Stepwise changes to an antibody Fv against a LytTR-type domain protein

The target was an HTH LytTR-type domain-containing protein from Sporanaerobium hydrogeniformans.

Target sequence: MTTKNKQLQVAVSRILYADYQDRCVCIHLKDCTVPVSGSFATLCGLLGPYPQFQPCFKGVLVNLKEVRELGGDSLVLKNGERLPVSRRLQRQVQQQRLSLAEGSLRGEWL

Starting Fv (heavy chain H: and light chain L:, each numbered sequentially; target residues carry no prefix): VH: EVQLVESGGGLVQPGGSLRLSCAASGFRFRHYALNWVRQAPGKGLEWVGFIRRKLYNYTTEYSTSVKGRFTISRDNSKNTLYLQMNSLRAEDTAVYYCARGKPGTQLNFWGQGTLVTVSS VL: DIQMTQSPSSLSASVGDRVTITCRASSSVYTLHWYQQKPGKAPKLLIYDADELYSGVPSRFSGSGSGTDYTLTISSLQPEDFATYYCQQFKDGRQTFGQGTKLEIK

Modelled complex:
Amino acid sequence: MTTKNKQLQVAVSRILYADYQDRCVCIHLKDCTVPVSGSFATLCGLLGPYPQFQPCFKGVLVNLKEVRELGGDSLVLKNGERLPVSRRLQRQVQQQRLSLAEGSLRGEWL
Amino acid sequence: EVQLVESGGGLVQPGGSLRLSCAASGFRFRHYALNWVRQAPGKGLEWVGFIRRKLYNYTTEYSTSVKGRFTISRDNSKNTLYLQMNSLRAEDTAVYYCARGKPGTQLNFWGQGTLVTVSS
Amino acid sequence: DIQMTQSPSSLSASVGDRVTITCRASSSVYTLHWYQQKPGKAPKLLIYDADELYSGVPSRFSGSGSGTDYTLTISSLQPEDFATYYCQQFKDGRQTFGQGTKLEIK
């Protein structure tokens, strides 16, 4: 993935989530939001090797390592931001979150 | 360059109404939650409320001190945030700031503020 | 709503001093931010998510804490640091500022 937005470089660990709205693909970092070129599908493919990234809603890809709470129709990030979770995806989000926790004894998940 | 410019402050009698505006530029307006924060003269900051971005169908939240009296809205075609204040009281006297942020995230851009004075 | 109590309410200090300001929540919060405000100006973000330094903020500012207890530290006070400092919490769609700590020259 390459962006032309002023030499920005994005470390995967700083990504909270990505979304697609108003014909803009955006990466949401802890302190800013960066528009990126290309399709949302392309971004999802590029992040696919990183198991923490999971679709949770139409046009929303969340970093599960940044999730504090997972509810039935929403989740809360460690920074307090709430994202919607579709009914269709809720089970997959929960299952992937549990899968990531199996590799950790420290309870970094909420 | 991100800019937020408040306007519409002034003197109003108790029980009156006033509408504040915040003109936004330099960012994709629809992608951000927008906040109102006020500060009474010589006092601390008080969150008034916010309006969420398009992902959440622009829902709102209010502090208990203003709920039922104040209404936050946005006009995304004009990149403008509004605060409609009704049933104004003396304790509503403050400088009113608009600020860009997300729920549970930092308020990293603020306007200059507009003064509202509620007095007979 | 969650109440945020800052200590001290005011503080006198000299240039070069190490200054510590605390913020205590009435119950656990999701996140906490620190702001600086000078007279006649809008607040400026210093620290977000308890311990993250905002872009352009001098490294003498630092934050720490979790749960209910949070601290802002200025390691070597400079003349431009005399201001009022606020903490801000967020939980469940609601936000609360602390009452502020005024830092004055001694």
């Amino acid at each position: 993935m390459t962006t032309k937005n002023k030499q920005l470089q994005v470390a995967v660990s700083r990504i909270l989530y990505a979304d697609y709205q108003d014909r803009c693909v955006c990466i949401h970092l802890k302190d800013c939001t960066v528009p990126v070129s290309g399709s949302f599908a392309t971004l999802c493919g590029l992040l696919g090797p990183y198991p923490q990234f999971q679709p949770c809603f139409k046009g929303v890809l969340v970093n599960l390592k940044e999730v504090r709470e997972l509810g039935g129709d929403s989740l809360v990030l460690k920074n307090g931001e709430r994202l919607p979770v579709s009914r269709r995806l809720q089970r997959q989000v929960q299952q992937q979150r549990l899968s990531l926790a199996e590799g950790s004894l420290r309870g970094e998940w909420l | 360059e991100v800019q937020l410019v408040e306007s519409g402050g002034g003197l109003v009698q108790p029980g009156g109404s006033l509408r504040l505006s915040c003109a936004a530029s330099g960012f994709r307006f629809r992608h951000y939650a927008l906040n109102w924060v006020r500060q009474a003269p010589g006092k601390g900051l008080e969150w008034v409320g916010f309006i969420r971005r398009k992902l959440y169908n622009y829902t709102t939240e209010y502090s208990t001190s203003v709920k039922g009296r104040f209404t936050i809205s946005r006009d995304n075609s004009k990149n403008t945030l509004y605060l409609q204040m009704n049933s104004l009281r003396a304790e509503d006297t403050a400088v009113y700031y608009c600020a860009r942020g997300k729920p549970g995230t930092q308020l990293n851009f603020w306007g200059q503020g507009t003064l509202v004075t509620v007095s007979s | 709503d969650i109440q945020m109590t800052q200590s001290p309410s005011s503080l006198s200090a000299s240039v070069g001093d190490r200054v510590t300001i605390t913020c205590r929540a009435s119950s656990s919060v999701y996140t906490l931010h620190w702001y600086q405000q000078k007279p006649g100006k809008a607040p400026k973000l210093l620290i977000y998510d308890a311990d993250e330094l905002y872009s352009g903020v001098p490294s003498r500012f630092s934050g720490s804490g979790s749960g209910t207890d949070y601290t802002l530290t200025i390691s070597s006070l400079q003349p431009e640091d005399f201001a009022t400092y606020y903490c801000q919490q967020f939980k469940d769609g609601r936000q609360t500022f602390g009452q502020g700590t005024k830092l004055e020259i001694k």

All structures and effects reported here were predicted by computation, and none was measured.

Design 1. The change H:K102F replaced a CDR-H3 lysine that hydrogen-bonded to Tyr17 and His28. The model indicated greatly impaired binding relative to the starting Fv, which remained the parent. The variant could not be placed reliably on the target. Phenylalanine cannot donate those hydrogen bonds, and its rigid ring probably suited this polar site poorly.

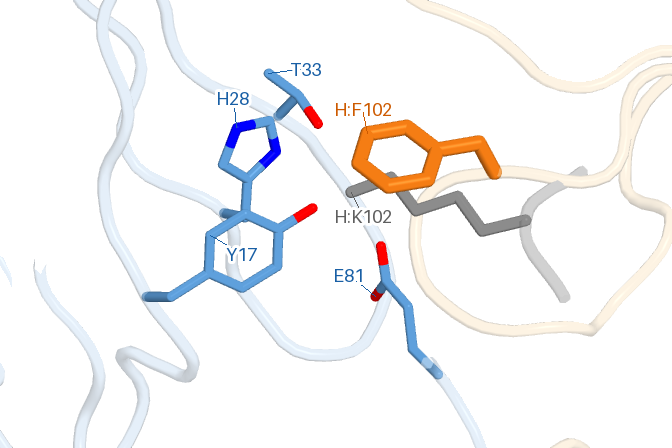
H:K102F near Tyr17, His28, Thr33 and Glu81, with the old side chain gray, the new one orange and target residues blue. These views use one predicted model apiece and draw its polar contacts as dashes; the text goes by what most predictions agree on, which may be fewer bonds.

Design 2. H:K54Q altered a CDR-H2 lysine that lay against Asp22 and formed a salt bridge with it. The variant was predicted to bind about as well as the parent and was not kept. H:Gln54 only grazed Gln21 and Asp22. Elsewhere, H:Lys102 exchanged its bond to Tyr17 for one to the Leu29 backbone and met Lys30, while H:Pro103 reached Glu81. The salt bridge appeared dispensable, although these shifts may have offset its loss.

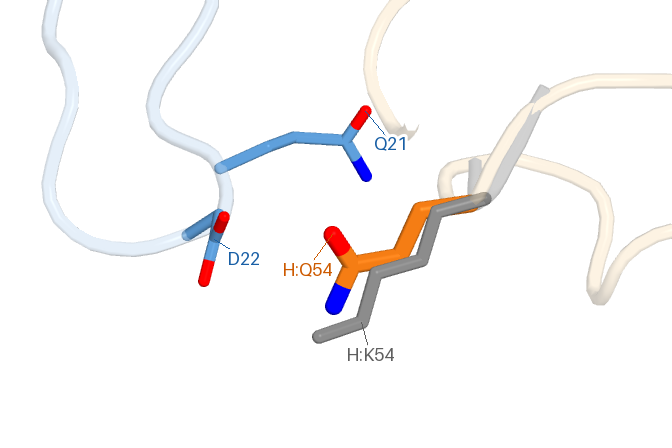
H:K54Q near Gln21 and Asp22.

Design 3. The binder was changed by H:R28T, at a CDR-H1 arginine that rested on Cys24. Weaker binding was predicted, and the parent was retained. No dependable binding geometry emerged. Threonine may have been too short to reach Cys24, although it also removed a positive charge.

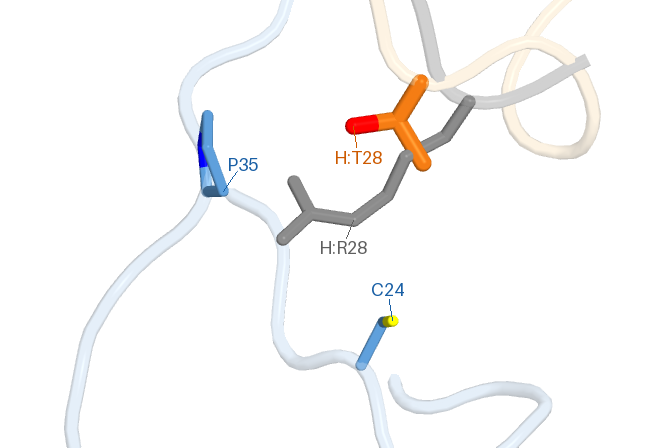
H:R28T near Cys24 and Pro35.

Design 4. L:T31Y replaced a CDR-L1 threonine that packed against Asn79. Modelled binding was severely impaired, and the change was discarded. The position of the variant on the target was uncertain. A plausible explanation was that the large ring could not be accommodated beside the target loop carrying Asn79.

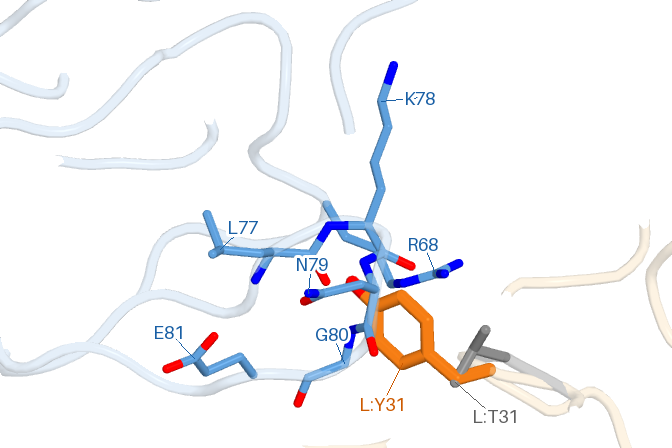
L:T31Y, laid onto the parent's pose, near Arg68, Lys78, Asn79 and Gly80.

Design 5. L:G93D added a side chain at a CDR-L3 position with no consistent target contact. This variant was expected to bind more avidly than the parent and took its place. L:Asp93 formed a salt bridge with Arg82, while the neighbouring L:Asp92 lost its own. Since the bridge had simply moved, the benefit may have come from better charge-pair geometry or from a less flexible loop.

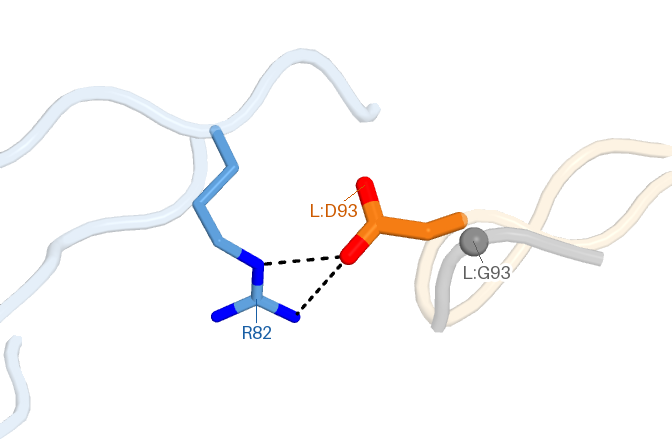
L:G93D near Arg82.

Design 6. The next change, H:H31M, was at a CDR-H1 histidine that touched Cys24 in the parent. The predicted consequence was enhanced binding, and the change was carried forward. H:Met31 lay across both Cys24 and Cys26, and H:Tyr32 gained contact with Thr33. The flexible, nonpolar methionine probably covered these two strand cysteines better than the polar histidine ring had.

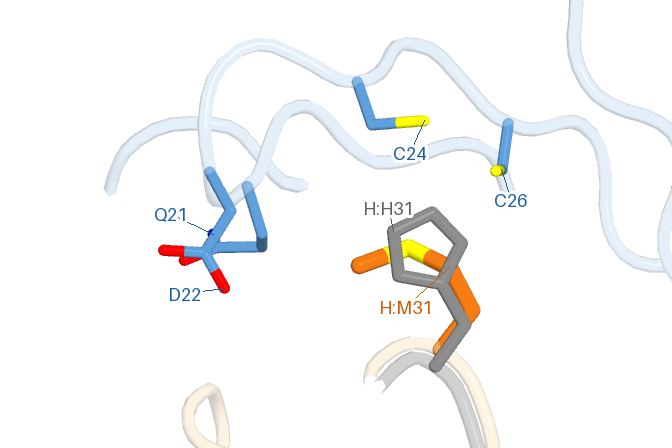
H:H31M near Gln21, Asp22, Cys24 and Cys26.

Design 7. L:Y30W replaced a CDR-L1 tyrosine that packed against Arg68, Val76 and Gly80, and hydrogen-bonded to Glu69 through its side chain and to Arg68 through its backbone. The model indicated improved binding, and the variant became the parent. L:Trp30 kept the packing and the backbone bond but gave up the bond to Glu69. No new partner explained the gain, though the broader indole may have covered the same patch more fully.

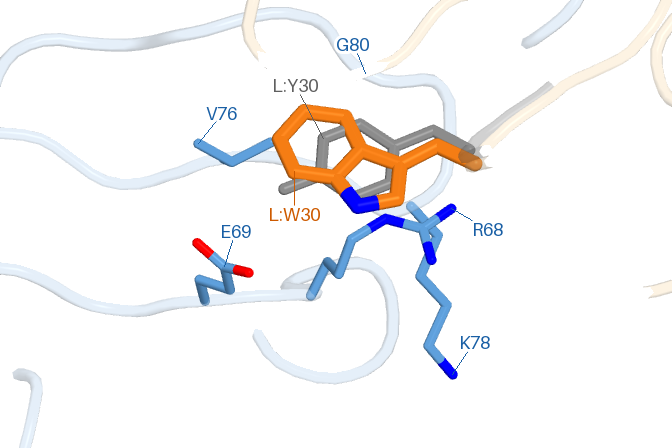
L:Y30W near Arg68, Glu69, Val76, Lys78 and Gly80.

Design 8. H:P103R+L:W30E altered the CDR-H3 proline, whose backbone hydrogen-bonded to that of Glu81, together with the tryptophan lying on Arg68, Val76 and Gly80. The variant was predicted to bind far less avidly than the parent and was dropped. The model settled on no trustworthy arrangement of the complex. Glutamate removed an aromatic surface and arginine may have crowded CDR-H3, but their effects could not be separated.

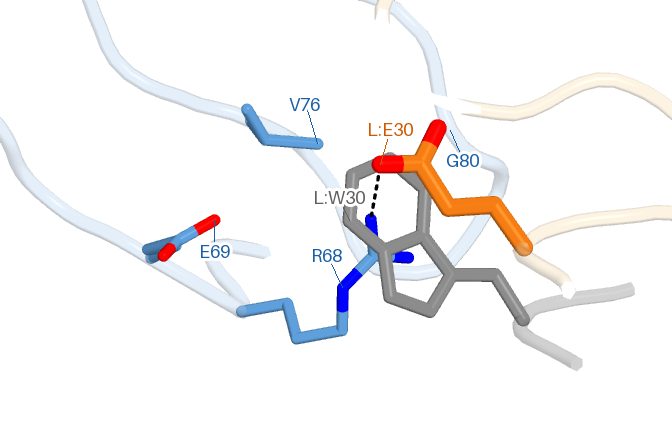
L:W30E near Arg68, Glu69, Val76 and Gly80.

Design 9. The binder was changed by L:T31L, again at the threonine beside Asn79. Essentially no net effect on binding was predicted, and threonine was retained. L:Leu31 also packed against Asn79. L:Trp30 gained contact with Glu69 but lost its backbone bond to Arg68, and L:Asp92 came close to the like-charged Glu69. The contact of H:Arg28 with Cys24 and the bond from H:Gln106 to the Lys30 backbone also disappeared. Taken with design 4, this suggested room for a medium-sized aliphatic side chain but not for a large ring.

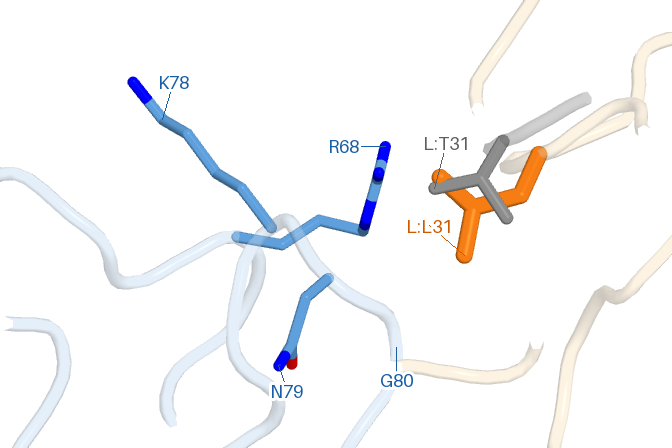
L:T31L near Arg68, Lys78, Asn79 and Gly80.

Design 10. H:R30N replaced a CDR-H1 arginine that leaned on Asp22. Modelled binding was about the same, so the parent stood. H:Asn30 hydrogen-bonded to Asp22. In CDR-H3, H:Pro103 reached Leu16, and H:Thr105 touched Gly80 and bonded to the Asn79 backbone. As in design 2, a positive charge near Asp22 appeared unnecessary.

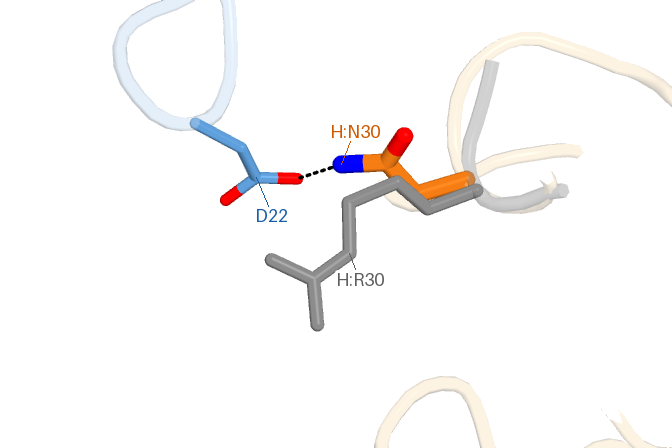
H:R30N near Asp22.

Design 11. H:K102Q+L:W30D changed the lysine, which in this parent bonded to the Leu29 backbone and lay against Glu81, and the tryptophan covering Arg68, Val76 and Gly80. The variant was expected to bind less avidly than the parent and was not adopted. H:Gln102 hydrogen-bonded to Glu81. L:Asp30 kept its contacts with Arg68 and added a salt bridge, but no longer reached Val76 or Gly80. Among other shifts, H:Pro103 met Lys30 and Asp31, while H:Met31 lost Cys26 and H:Gln106 lost its bond to Lys30. The charge pair may have been a poor exchange for aromatic packing, although neither change was tested alone.

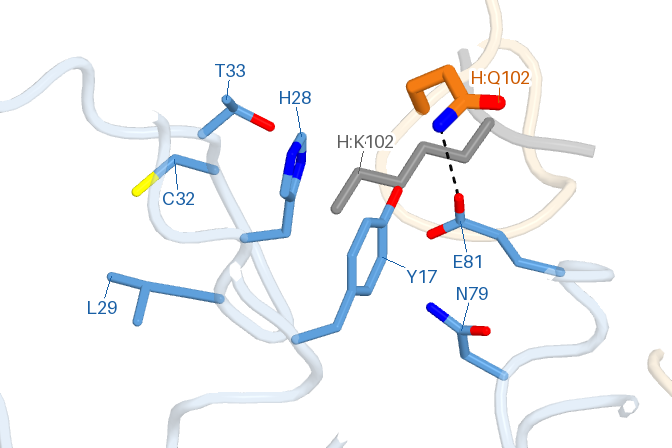
H:K102Q near Tyr17, His28, Leu29, Cys32, Thr33 and Glu81.

Design 12. The change H:R28K returned to the arginine resting on Cys24. The prediction was little net change in binding, and arginine was retained. H:Lys28 packed against Cys24 and Pro35, while H:Met31 gained Gln21 and H:Thr105 gained Gly80. Together with design 3, this suggested that either long, basic side chain would serve, without distinguishing length from charge.

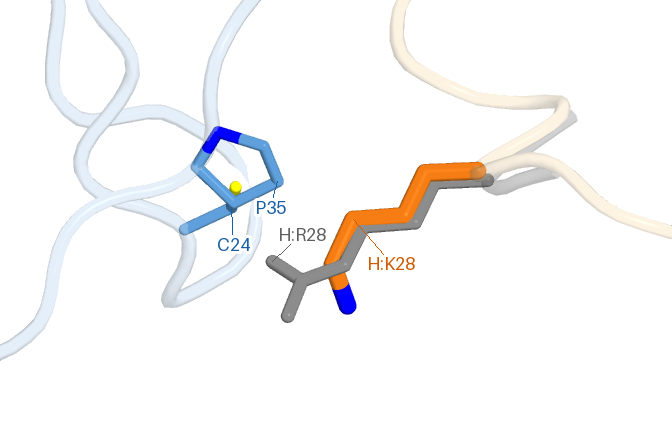
H:R28K near Cys24 and Pro35.

Design 13. L:F90D replaced a CDR-L3 phenylalanine that lay on Gly80. The model indicated impaired binding, and the change was set aside. L:Asp90 made only marginal contact with Gly80. Glycine leaves a flat stretch of backbone exposed, which a ring could probably cover better than a short, charged side chain.

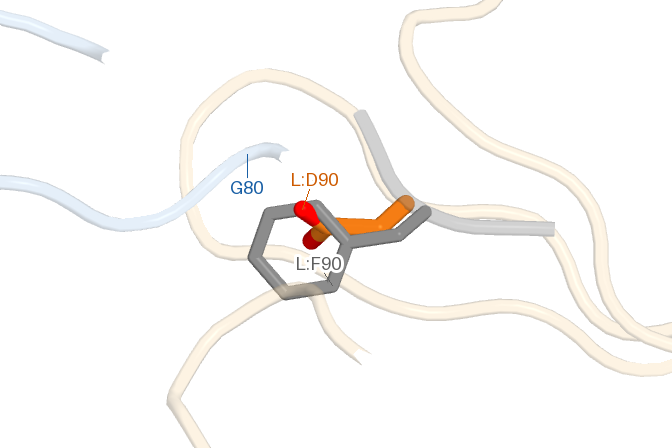
L:F90D near Gly80.

Design 14. H:L55V shortened a CDR-H2 leucine seated among Gln21, Phe57, Val60 and Pro84. The variant was predicted to bind less avidly than the parent, which was kept. H:Val55 lost Val60 but retained the other partners. New contacts from H:Lys54 to Asp22, and from H:Thr105 to Asn79 and Gly80, evidently did not compensate. Leucine's extra reach was probably needed to fill this largely hydrophobic site.

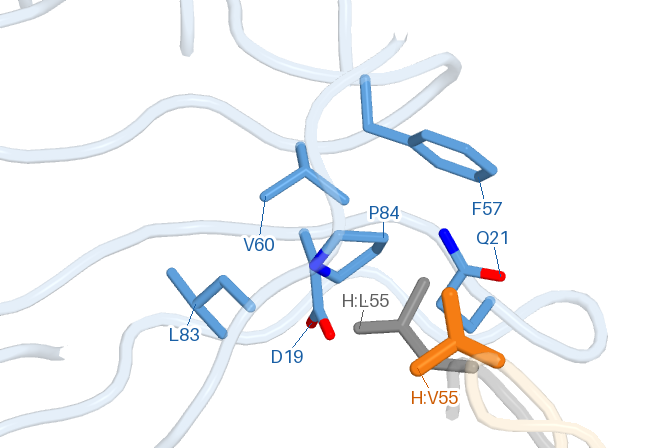
H:L55V near Asp19, Gln21, Phe57, Val60, Leu83 and Pro84.

Design 15. The binder was changed by H:K102Q+H:P103G. The lysine had bonded to the Leu29 backbone, and both residues had contacted Glu81, the proline through a backbone hydrogen bond. Enhanced binding was predicted, and both changes were kept. H:Gln102 hydrogen-bonded to Thr33 and to the backbones of Leu29 and Cys32, and packed against Asp31 and Cys32. H:Gly103 only brushed Asn79 and Glu81, and H:Met31 gained Gln21. Glycine may have freed the loop to seat the glutamine, which had not formed this network beside proline in design 11. That design also differed at L:30, however, so the gain could be credited only to the pair.

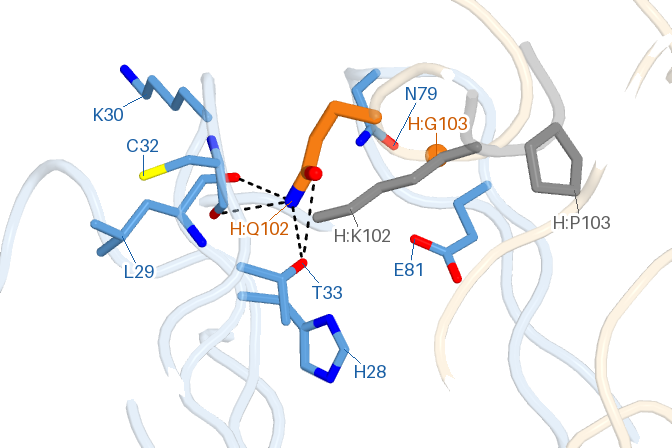
H:K102Q+H:P103G near His28, Leu29, Lys30, Cys32, Thr33, Asn79 and Glu81.

Design 15 was the best overall. It carried H:H31M+H:K102Q+H:P103G+L:Y30W+L:G93D and was predicted to bind far better than the starting Fv, with a confidently modelled interface.

Final sequence: VH: EVQLVESGGGLVQPGGSLRLSCAASGFRFRMYALNWVRQAPGKGLEWVGFIRRKLYNYTTEYSTSVKGRFTISRDNSKNTLYLQMNSLRAEDTAVYYCARGQGGTQLNFWGQGTLVTVSS VL: DIQMTQSPSSLSASVGDRVTITCRASSSVWTLHWYQQKPGKAPKLLIYDADELYSGVPSRFSGSGSGTDYTLTISSLQPEDFATYYCQQFKDDRQTFGQGTKLEIK

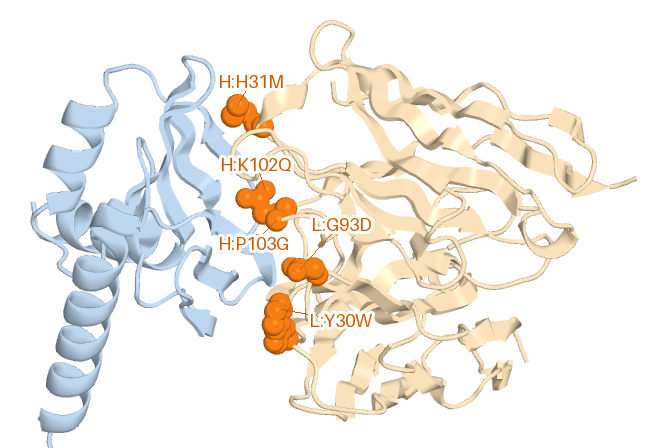
The final complex, with the target pale blue, the binder pale orange and the side chains that differ from the start as orange spheres.

Overall, the predictions favored well-fitted nonpolar or aromatic side chains at four sites: leucine at H:55 against Phe57, Val60 and Pro84; methionine at H:31 over Cys24 and Cys26; tryptophan at L:30 over Arg68, Val76 and Gly80; and phenylalanine at L:90 on Gly80. They also favored aspartate at L:93 opposite Arg82, a long basic residue at H:28, and glutamine at H:102, paired with glycine at H:103, to hydrogen-bond along Leu29 to Thr33. H:Arg53, bonded to Tyr17 and Asp19, and H:Tyr56, lying along Arg82 to Pro84, also carried the interface but were never varied. H:30 and H:54, near Asp22, each tolerated a neutral amide. The predictions argued against large rings at H:102 and L:31, shorter side chains at H:28 and H:55, and an acid at L:90. Acids at L:30 were also disfavored, although they were tested only alongside other changes.